The target is the YchJ-like middle NTF2-like domain-containing protein from Alteromonadaceae.

Target sequence: MQCPCRSGQLYSTCCGRFIQQSEIPSCPQSLMRSRYTAFALADGQYLFHSWHESTRPDLGSLDLTDDPQHWIGLQILGHKLSDEQHGEVEFIAYSCVGGALYQLRERSDFLCEQGKWYYVSGDIHPQSGKIKNAANLPCPCLSGKKFKKCCARLD

Starting minibinder: MELSEEQIEELIEQLPQIMRMSPGQYARSPVTKDERYEIAQEMVELFEQGADEDDFMRAFRDIFTDNQAKAYYIMLKNIKEDFEEDDQ

Computed backbone of the complex, before any changes:
């Protein structure tokens, strides 16, 4: 299966390496992609264990199967390391809700401890929300189709 | 600030969806599905009462981080401004 993070790689050679714990993410971006994929797969365990304990919610609150999201795309806007232990990633994640297109724009903070990167927190940009007039936009899933003829029909 | 019924319906549709998109926005733990709709109604009511950014931070600090409470205030303000521009 193609990786949900839209890297163009197969899941097994992309985020699957991290979610199945045969490897650990080497940088904030690879961790962020793996966490996006975990959201798309409703893998609350991976989200919990990749979350820094200082800000981590309870595991039970990360049960995504009760109200599943239909994540359809991811775009990395930028990333940087401020030093060996601190990094950030800014991205847009796209979801489809009842034929409507939503975007989450977030700048996320990451911390490296004992050679492992952890998600710490995120600031959601005020432009997050429903995308107006999405029907004729290229679908964020990168199929090459318009949204109305692609992911909008699958809800 | 008075919002039309259509503006209120738009906000009640969008706010719960934004709340469920990121568990990282919460001060403690993500809220439940029903709580998202209750909080969305509270945000709209507070905004209509003329609340400012600091009022949002105080009202929702047990639920969201201060930065996220500010972002919700800005989101509501932007949505209101968009409706007013469309009415022009």
């Amino acid at each position: 299966m193609q990786c949900p993070c839209r890297s163009g790689q197969l899941y097994s050679t992309c985020c699957g390496r991290f979610i199945q714990q045969s490897e650990i993410p080497s940088c904030p971006q690879s961790l962020m992609r793996s966490r996006y994929t975990a959201f798309a797969l409703a893998d609350g365990q991976y989200l919990f264990h990749s979350w820094h304990e200082s800000t981590r919610p309870d595991l039970g609150s990360l049960d995504l199967t009760d109200d599943p999201q239909h994540w359809i795309g991811l775009q990395i806007l930028g990333h940087k390391l401020s030093d060996e232990q601190h990094g950030e990633v800014e991205f847009i994640a796209y979801s489809c809700v009842g034929g409507a297109l939503y975007q989450l724009r977030e700048r996320s903070d990451f911390l490296c401890e004992q050679g492992k990167w952890y998600y710490v927190s995120g600031d959601i940009h005020p432009q997050s929300g429903k995308i107006k007039n999405a029907a004729n936009l290229p679908c964020p899933c990168l199929s090459g189709k318009k949204f109305k003829k692609c992911c909008a029909r699958l809800d | 600030m008075e919002l039309s019924e259509e503006q209120i319906e738009e906000l009640i549709e969008q706010l719960p969806q934004i709340m469920r998109m990121s568990p990282g926005q919460y001060a403690r733990s993500p809220v439940t599905k029903d709580e998202r709709y209750e909080i969305a109604q509270e945000m709209v009511e507070l905004f209509e009462q003329g609340a400012d950014e600091d009022d949002f931070m105080r009202a929702f600090r047990d639920i969201f981080t201060d930065n996220q409470a500010k972002a919700y205030y800005i989101m509501l303000k932007n949505i209101k401004e968009d409706f007013e521009e469309d009415d022009q």

Nothing here rests on a binding measurement: every structure and outcome is a prediction.

What happens when Gln25, in the loop after the binder's first helix, mutates to Lys?

Result: The variant is predicted to bind far worse and is dropped. Gln25 rests against target Ile124, whereas Lys only grazes target Thr55 and Ser121. Binder Pro23 and Pro30 also lose contacts, so the added charge may unsettle the whole loop.

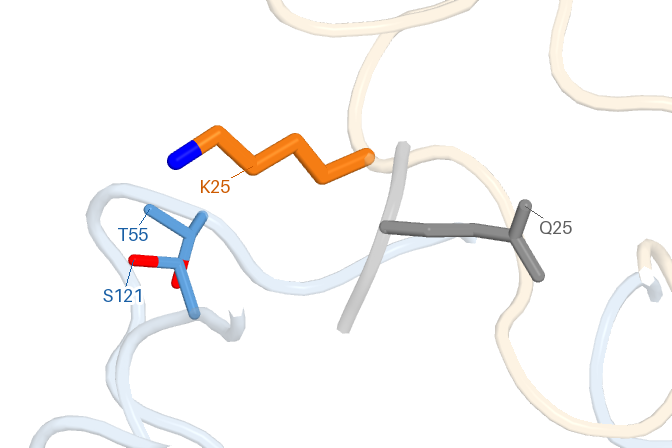
Gln25 to Lys near target Thr55 and Ser121, with the old binder laid onto the new pose (old side chain gray, new orange, target blue). Dashes in these pictures mark polar contacts in a single prediction; the text goes by what most predictions agree on, which may be fewer bonds.

What about Met75 to Ile, in the binder's fourth helix?

Result: It outperforms the start in silico and becomes the working design. Both side chains lean on Pro126, in a target loop, but the shorter, stiffer Ile may fit the ring more snugly. Elsewhere, binder Gly24 gains a backbone hydrogen bond with target Gly122.

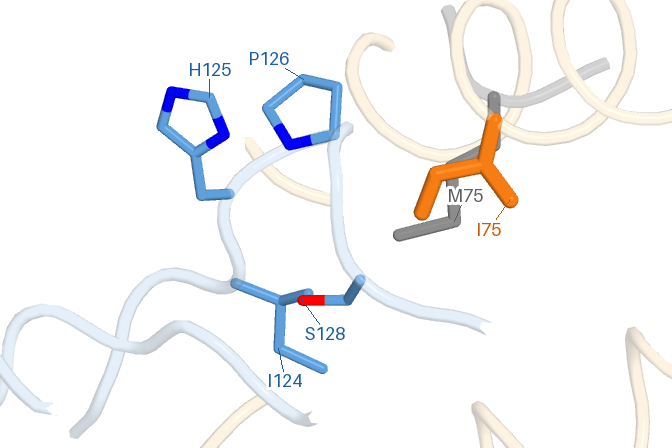
Met75 to Ile beside target Ile124, His125, Pro126 and Ser128.

How does Gly24 to Asp fare in the binder's first loop?

Result: This mutation is expected to hurt badly and is discarded. The backbone hydrogen bond to target Gly122 disappears. Asp touches target Tyr119 but also brings its negative charge close to target Glu106, a likely source of repulsion.

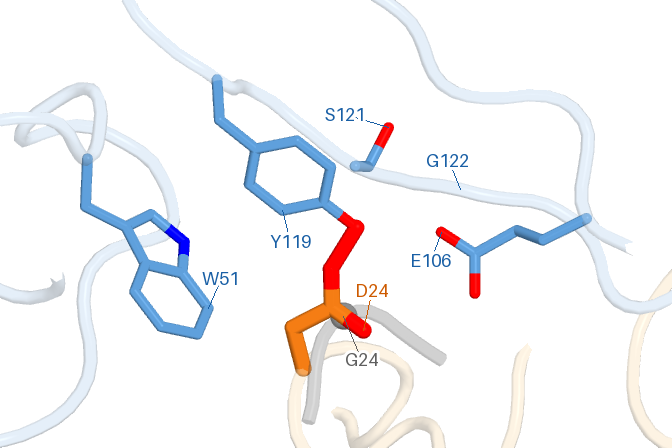
Gly24 to Asp among target Trp51, Glu106, Tyr119, Ser121 and Gly122.

What does Ile75 to Phe do in the fourth helix?

Result: Predicted binding is much worse, so Ile stays. Ile sits firmly on target Pro126, while Phe makes only glancing contact with it and with target Ser128. Being hydrophobic is apparently not enough, and the large, flat ring may be the wrong shape.

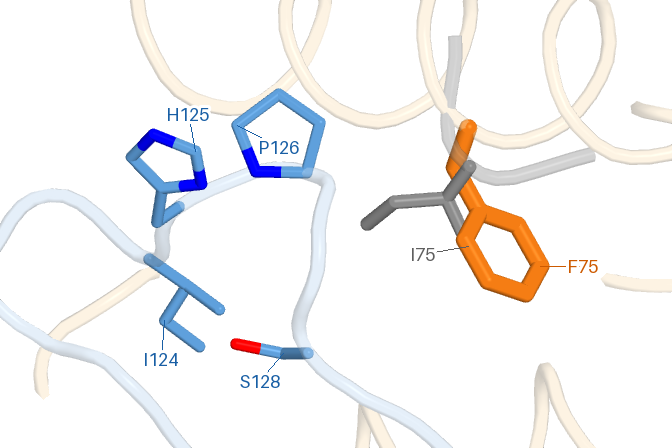
Ile75 to Phe beside target Ile124, His125, Pro126 and Ser128.

What follows from Met21 to Val, in the first helix?

Result: The variant underperforms severely in silico, and Met is retained. Met21 reaches target Trp71 and the strand residues Tyr102, Gln103 and Leu104. With Val, the binder cannot be placed reliably, so the new contacts are unknown. A short, branched side chain probably cannot fill this largely hydrophobic site.

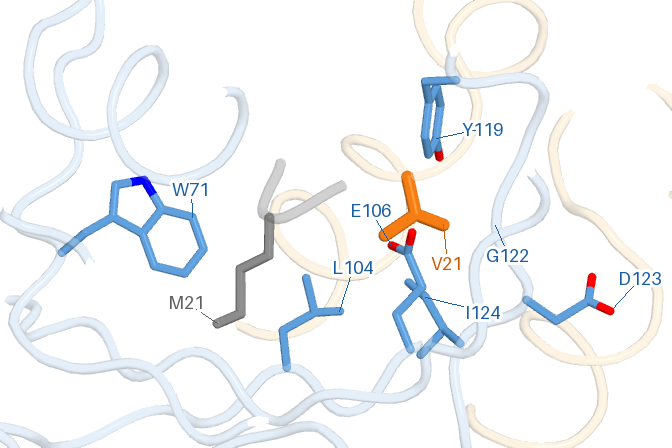
Met21 to Val, laid onto the earlier design's pose, near target Trp71, Leu104, Glu106 and Ile124.

How do Arg20 to Lys, in the first helix, and Asn78 to Arg, in the fourth, fare together?

Result: The pair is predicted to bind better, and both join the working design. Lys20 preserves Arg's salt bridge and backbone hydrogen bond with target Asp67, and adds hydrogen bonds to target Gln69 and the Pro68 backbone. Asn78 hardly reaches target Pro126, but the longer Arg hydrogen bonds to the target backbone at Pro126 and Ser128 and lies against Gln127. Either mutation, or both, could be responsible.

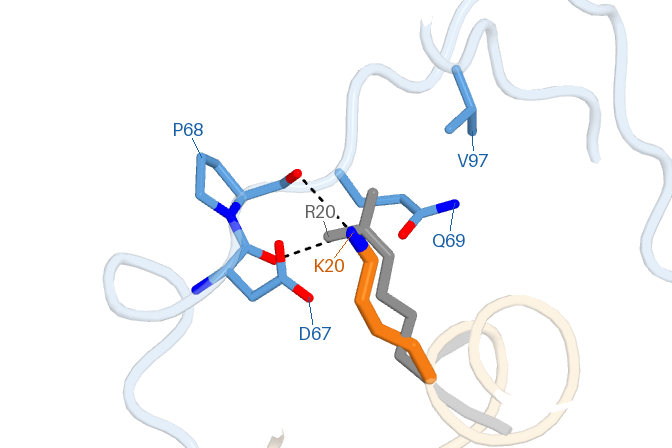
Arg20 to Lys with target Asp67, Pro68, Gln69 and Val97.

What happens with Lys33 to Ile, in the second helix?

Result: A large drop in binding is predicted, and the mutation is rejected. Lys33 lies against target Asp67, while Ile just brushes target Asp63 and Leu64. The binder shifts, and its Lys20 loses its hydrogen bonds to the target backbone. A branched hydrophobe may sit poorly beside this acidic stretch.

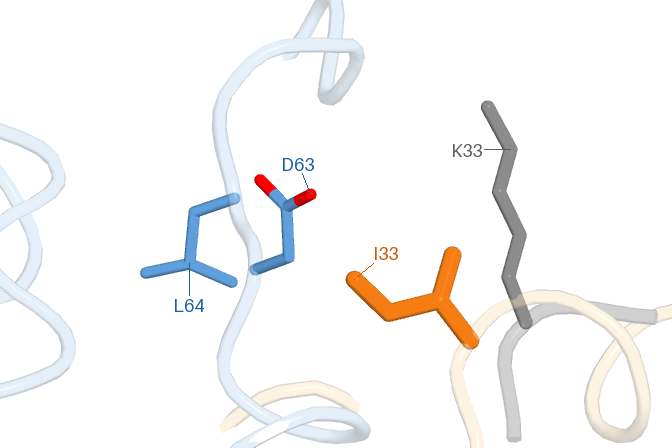
Lys33 to Ile near target Asp63 and Leu64, with the old binder laid onto the new pose.

What comes of Gln68 to Asn, in the fourth helix?

Result: It is expected to help and is carried forward. Gln lies along target Asp123 and Ile124 and hydrogen bonds to the Ile124 backbone. Asn gives up that packing but bonds to the backbone of both Gly122 and Ile124, suggesting that the shorter amide better matches this target strand. Binder Tyr72 now meets target Ile124, while binder Ser22 and Gln25 draw away from it.

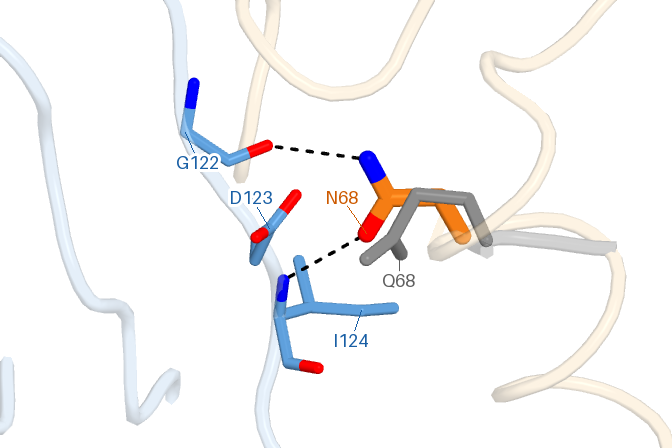
Gln68 to Asn against target Gly122, Asp123 and Ile124.

How does Gln17 to Glu play out in the first helix?

Result: Predicted binding is about the same, and Gln stays. These similarly shaped side chains both rest on target Val97 and Tyr102, so shape may matter more than charge here. Binder Lys20 loses its hydrogen bond to target Gln69 at no evident cost.

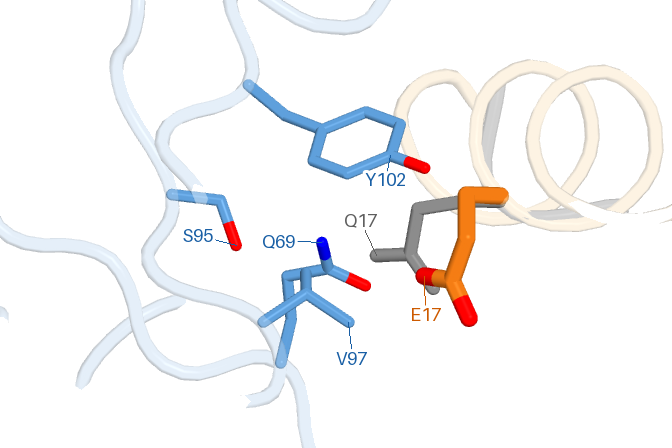
Gln17 to Glu with target Gln69, Ser95, Val97 and Tyr102.

What about Ala59 to Arg, in the third helix?

Result: It makes no real difference in silico and is not adopted. Neither residue has a lasting contact with the target, which probably explains why so large a chemical change goes unnoticed.

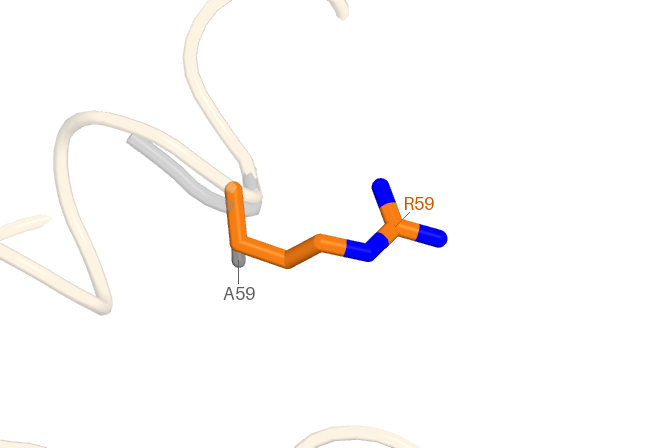
Ala59 to Arg, with no target residue close enough to draw.

What do Lys20 to Gly, in the first helix, and Ser22 to Tyr, in the following loop, do together?

Result: This variant underperforms in silico, and neither mutation is kept. Gly gives up Lys20's salt bridge and hydrogen bonds to the target's Asp67 to Gln69 loop. Tyr22 spreads over target Leu104, Glu106 and Tyr119 but loses Ser's hydrogen bond to Glu106. Binder Gly24 also loses its bond to target Gly122. The extra packing seems not to repay these losses, though the two mutations' effects cannot be separated.

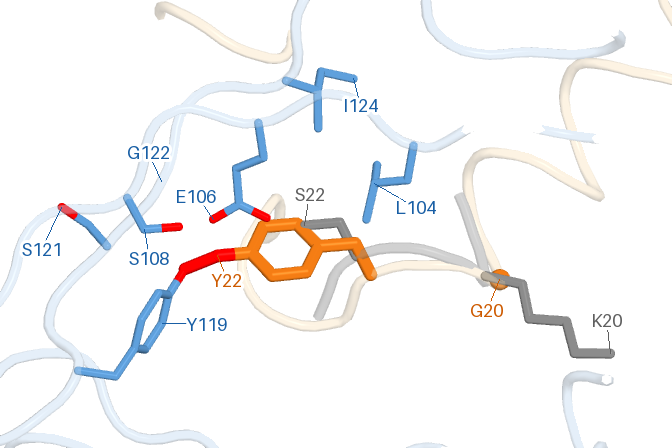
Ser22 to Tyr and Lys20 to Gly, with target residues including Leu104, Glu106 and Tyr119.

How does Ile75 to Gln fare in the fourth helix?

Result: It is predicted to bind far worse, and Ile remains. Gln leaves target Pro126 and only skims target Ser128 and Gly129. Taken with Met and Phe, this suggests that the proline favors an aliphatic partner, and a compact one most of all.

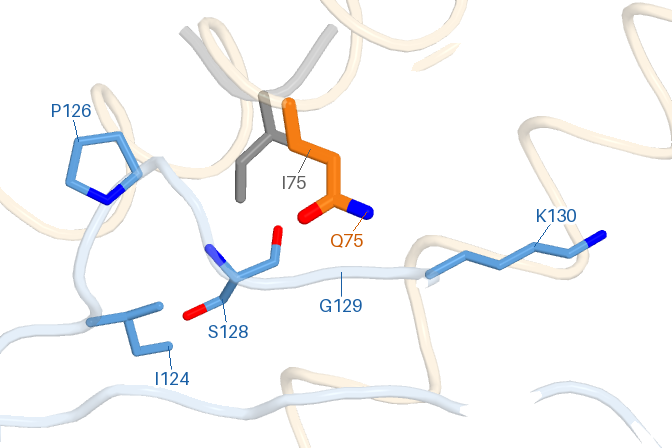
Ile75 to Gln near target Pro126, Ser128 and Gly129.

What happens when Gln25 to Lys is paired with Val31 to Ser, both in the first loop?

Result: The combination is expected to hurt and is set aside. Gln25's now faint contacts with target Gly122 and Ile124 vanish, and Ser31 grazes target Ser61 where Val had no stable partner. The binder shifts, and its Lys20 trades the salt bridge with target Asp67 for one with Glu106. The penalty is milder than for Lys25 alone, but the working design has changed since, so Ser31 cannot be credited.

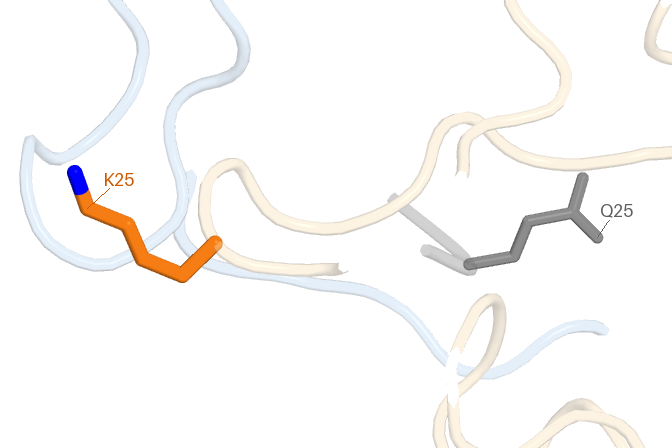
Gln25 to Lys, with the old binder laid onto the new pose and no target residue close enough to draw.

What does Asn68 to Phe do in the fourth helix?

Result: The variant falls far behind in silico, so Asn is kept. Phe covers target Gly122, Asp123 and Ile124, but its ring cannot replace Asn's hydrogen bonds to their strand. Binder Gly24 loses its bond to target Gly122 too. Covering polar backbone without satisfying it is probably costly.

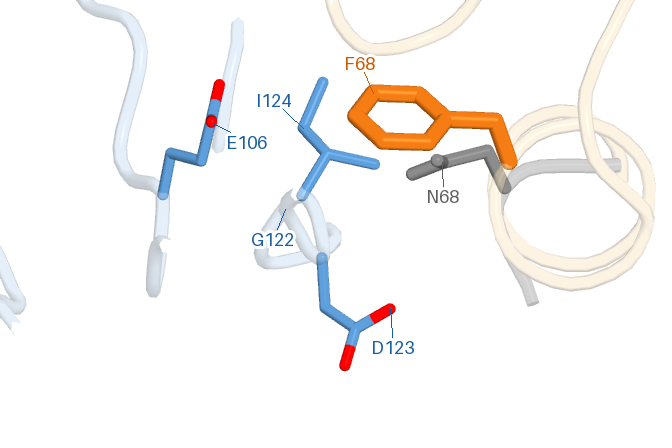
Asn68 to Phe with target Glu106, Gly122, Asp123 and Ile124.

How do Arg28 to Lys, in the first loop, and Lys33 to Ser, in the second helix, fare together?

Result: Predicted binding is essentially unchanged, and neither is adopted. Arg and Lys alike only skim target Thr55 and Pro57, and Ser33 keeps just a trace of Lys's contact with target Asp67. That contact looks dispensable, so the earlier trouble with Ile33 may stem from Ile itself.

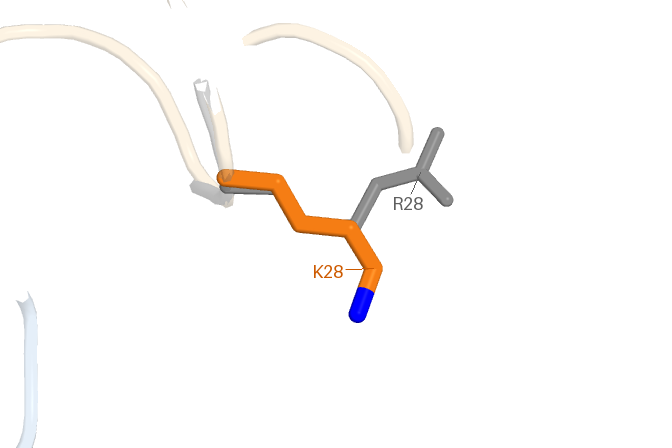
Arg28 to Lys, with no target residue close enough to draw.

What about Pro23 to Gln, in the first loop?

Result: The two perform about equally in silico, and Pro stays. Gln rests on target Phe39 and Trp51 just as Pro does, so this aromatic patch does not seem to require the proline ring.

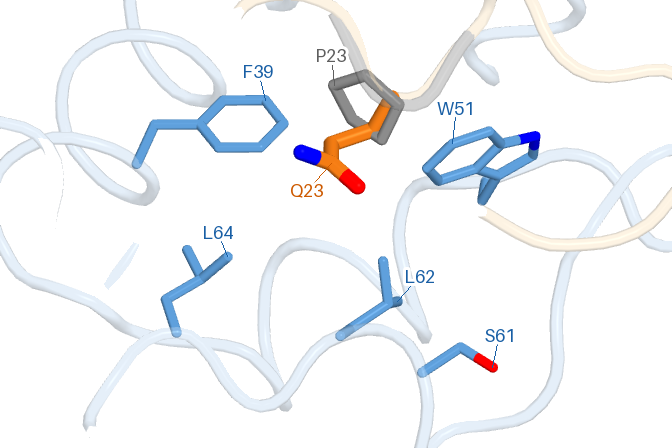
Pro23 to Gln with target Phe39, Trp51, Ser61, Leu62 and Leu64.

The best design overall carries Arg20 to Lys, Gln68 to Asn, Met75 to Ile and Asn78 to Arg. It is predicted to bind far better than the start, with a confidently modelled interface.

Final sequence: MELSEEQIEELIEQLPQIMKMSPGQYARSPVTKDERYEIAQEMVELFEQGADEDDFMRAFRDIFTDNNAKAYYIILKRIKEDFEEDDQ

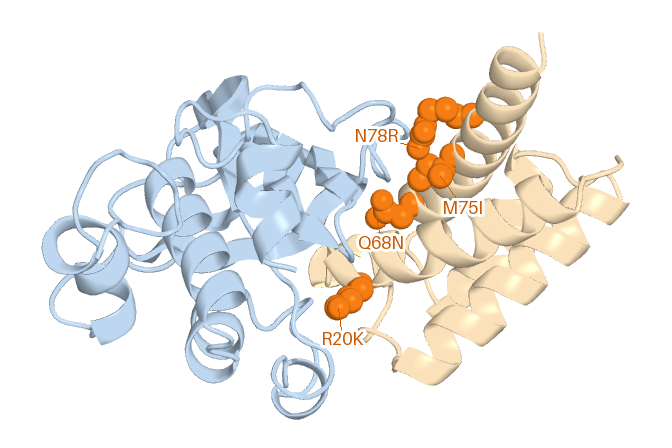
The final complex, with the target pale blue, the binder pale orange and the side chains that differ from the start as orange spheres.

For this target, the predictions favor two well-fitted hydrophobic contacts: a long side chain, binder Met21, against target Trp71, Tyr102 and Leu104, and a compact aliphatic one, binder Ile75, on target Pro126. Around them, they favor hydrogen bonds to the target's backbone, from a short amide at binder position 68 and from binder Gly24, both along the Gly122 to Ile124 strand. Binder Lys20 at target Asp67 and binder Arg78 at the target's Pro126 loop are favored as a pair.

Binder positions 17, 23 and 59 tolerate the substitutions tried, as do 28 and 33 when changed together to Lys and Ser. The predictions argue against Val at binder position 21, Lys at 25, Ile at 33, Phe at 68, Phe or Gln at 75, and an acid at 24, next to target Glu106.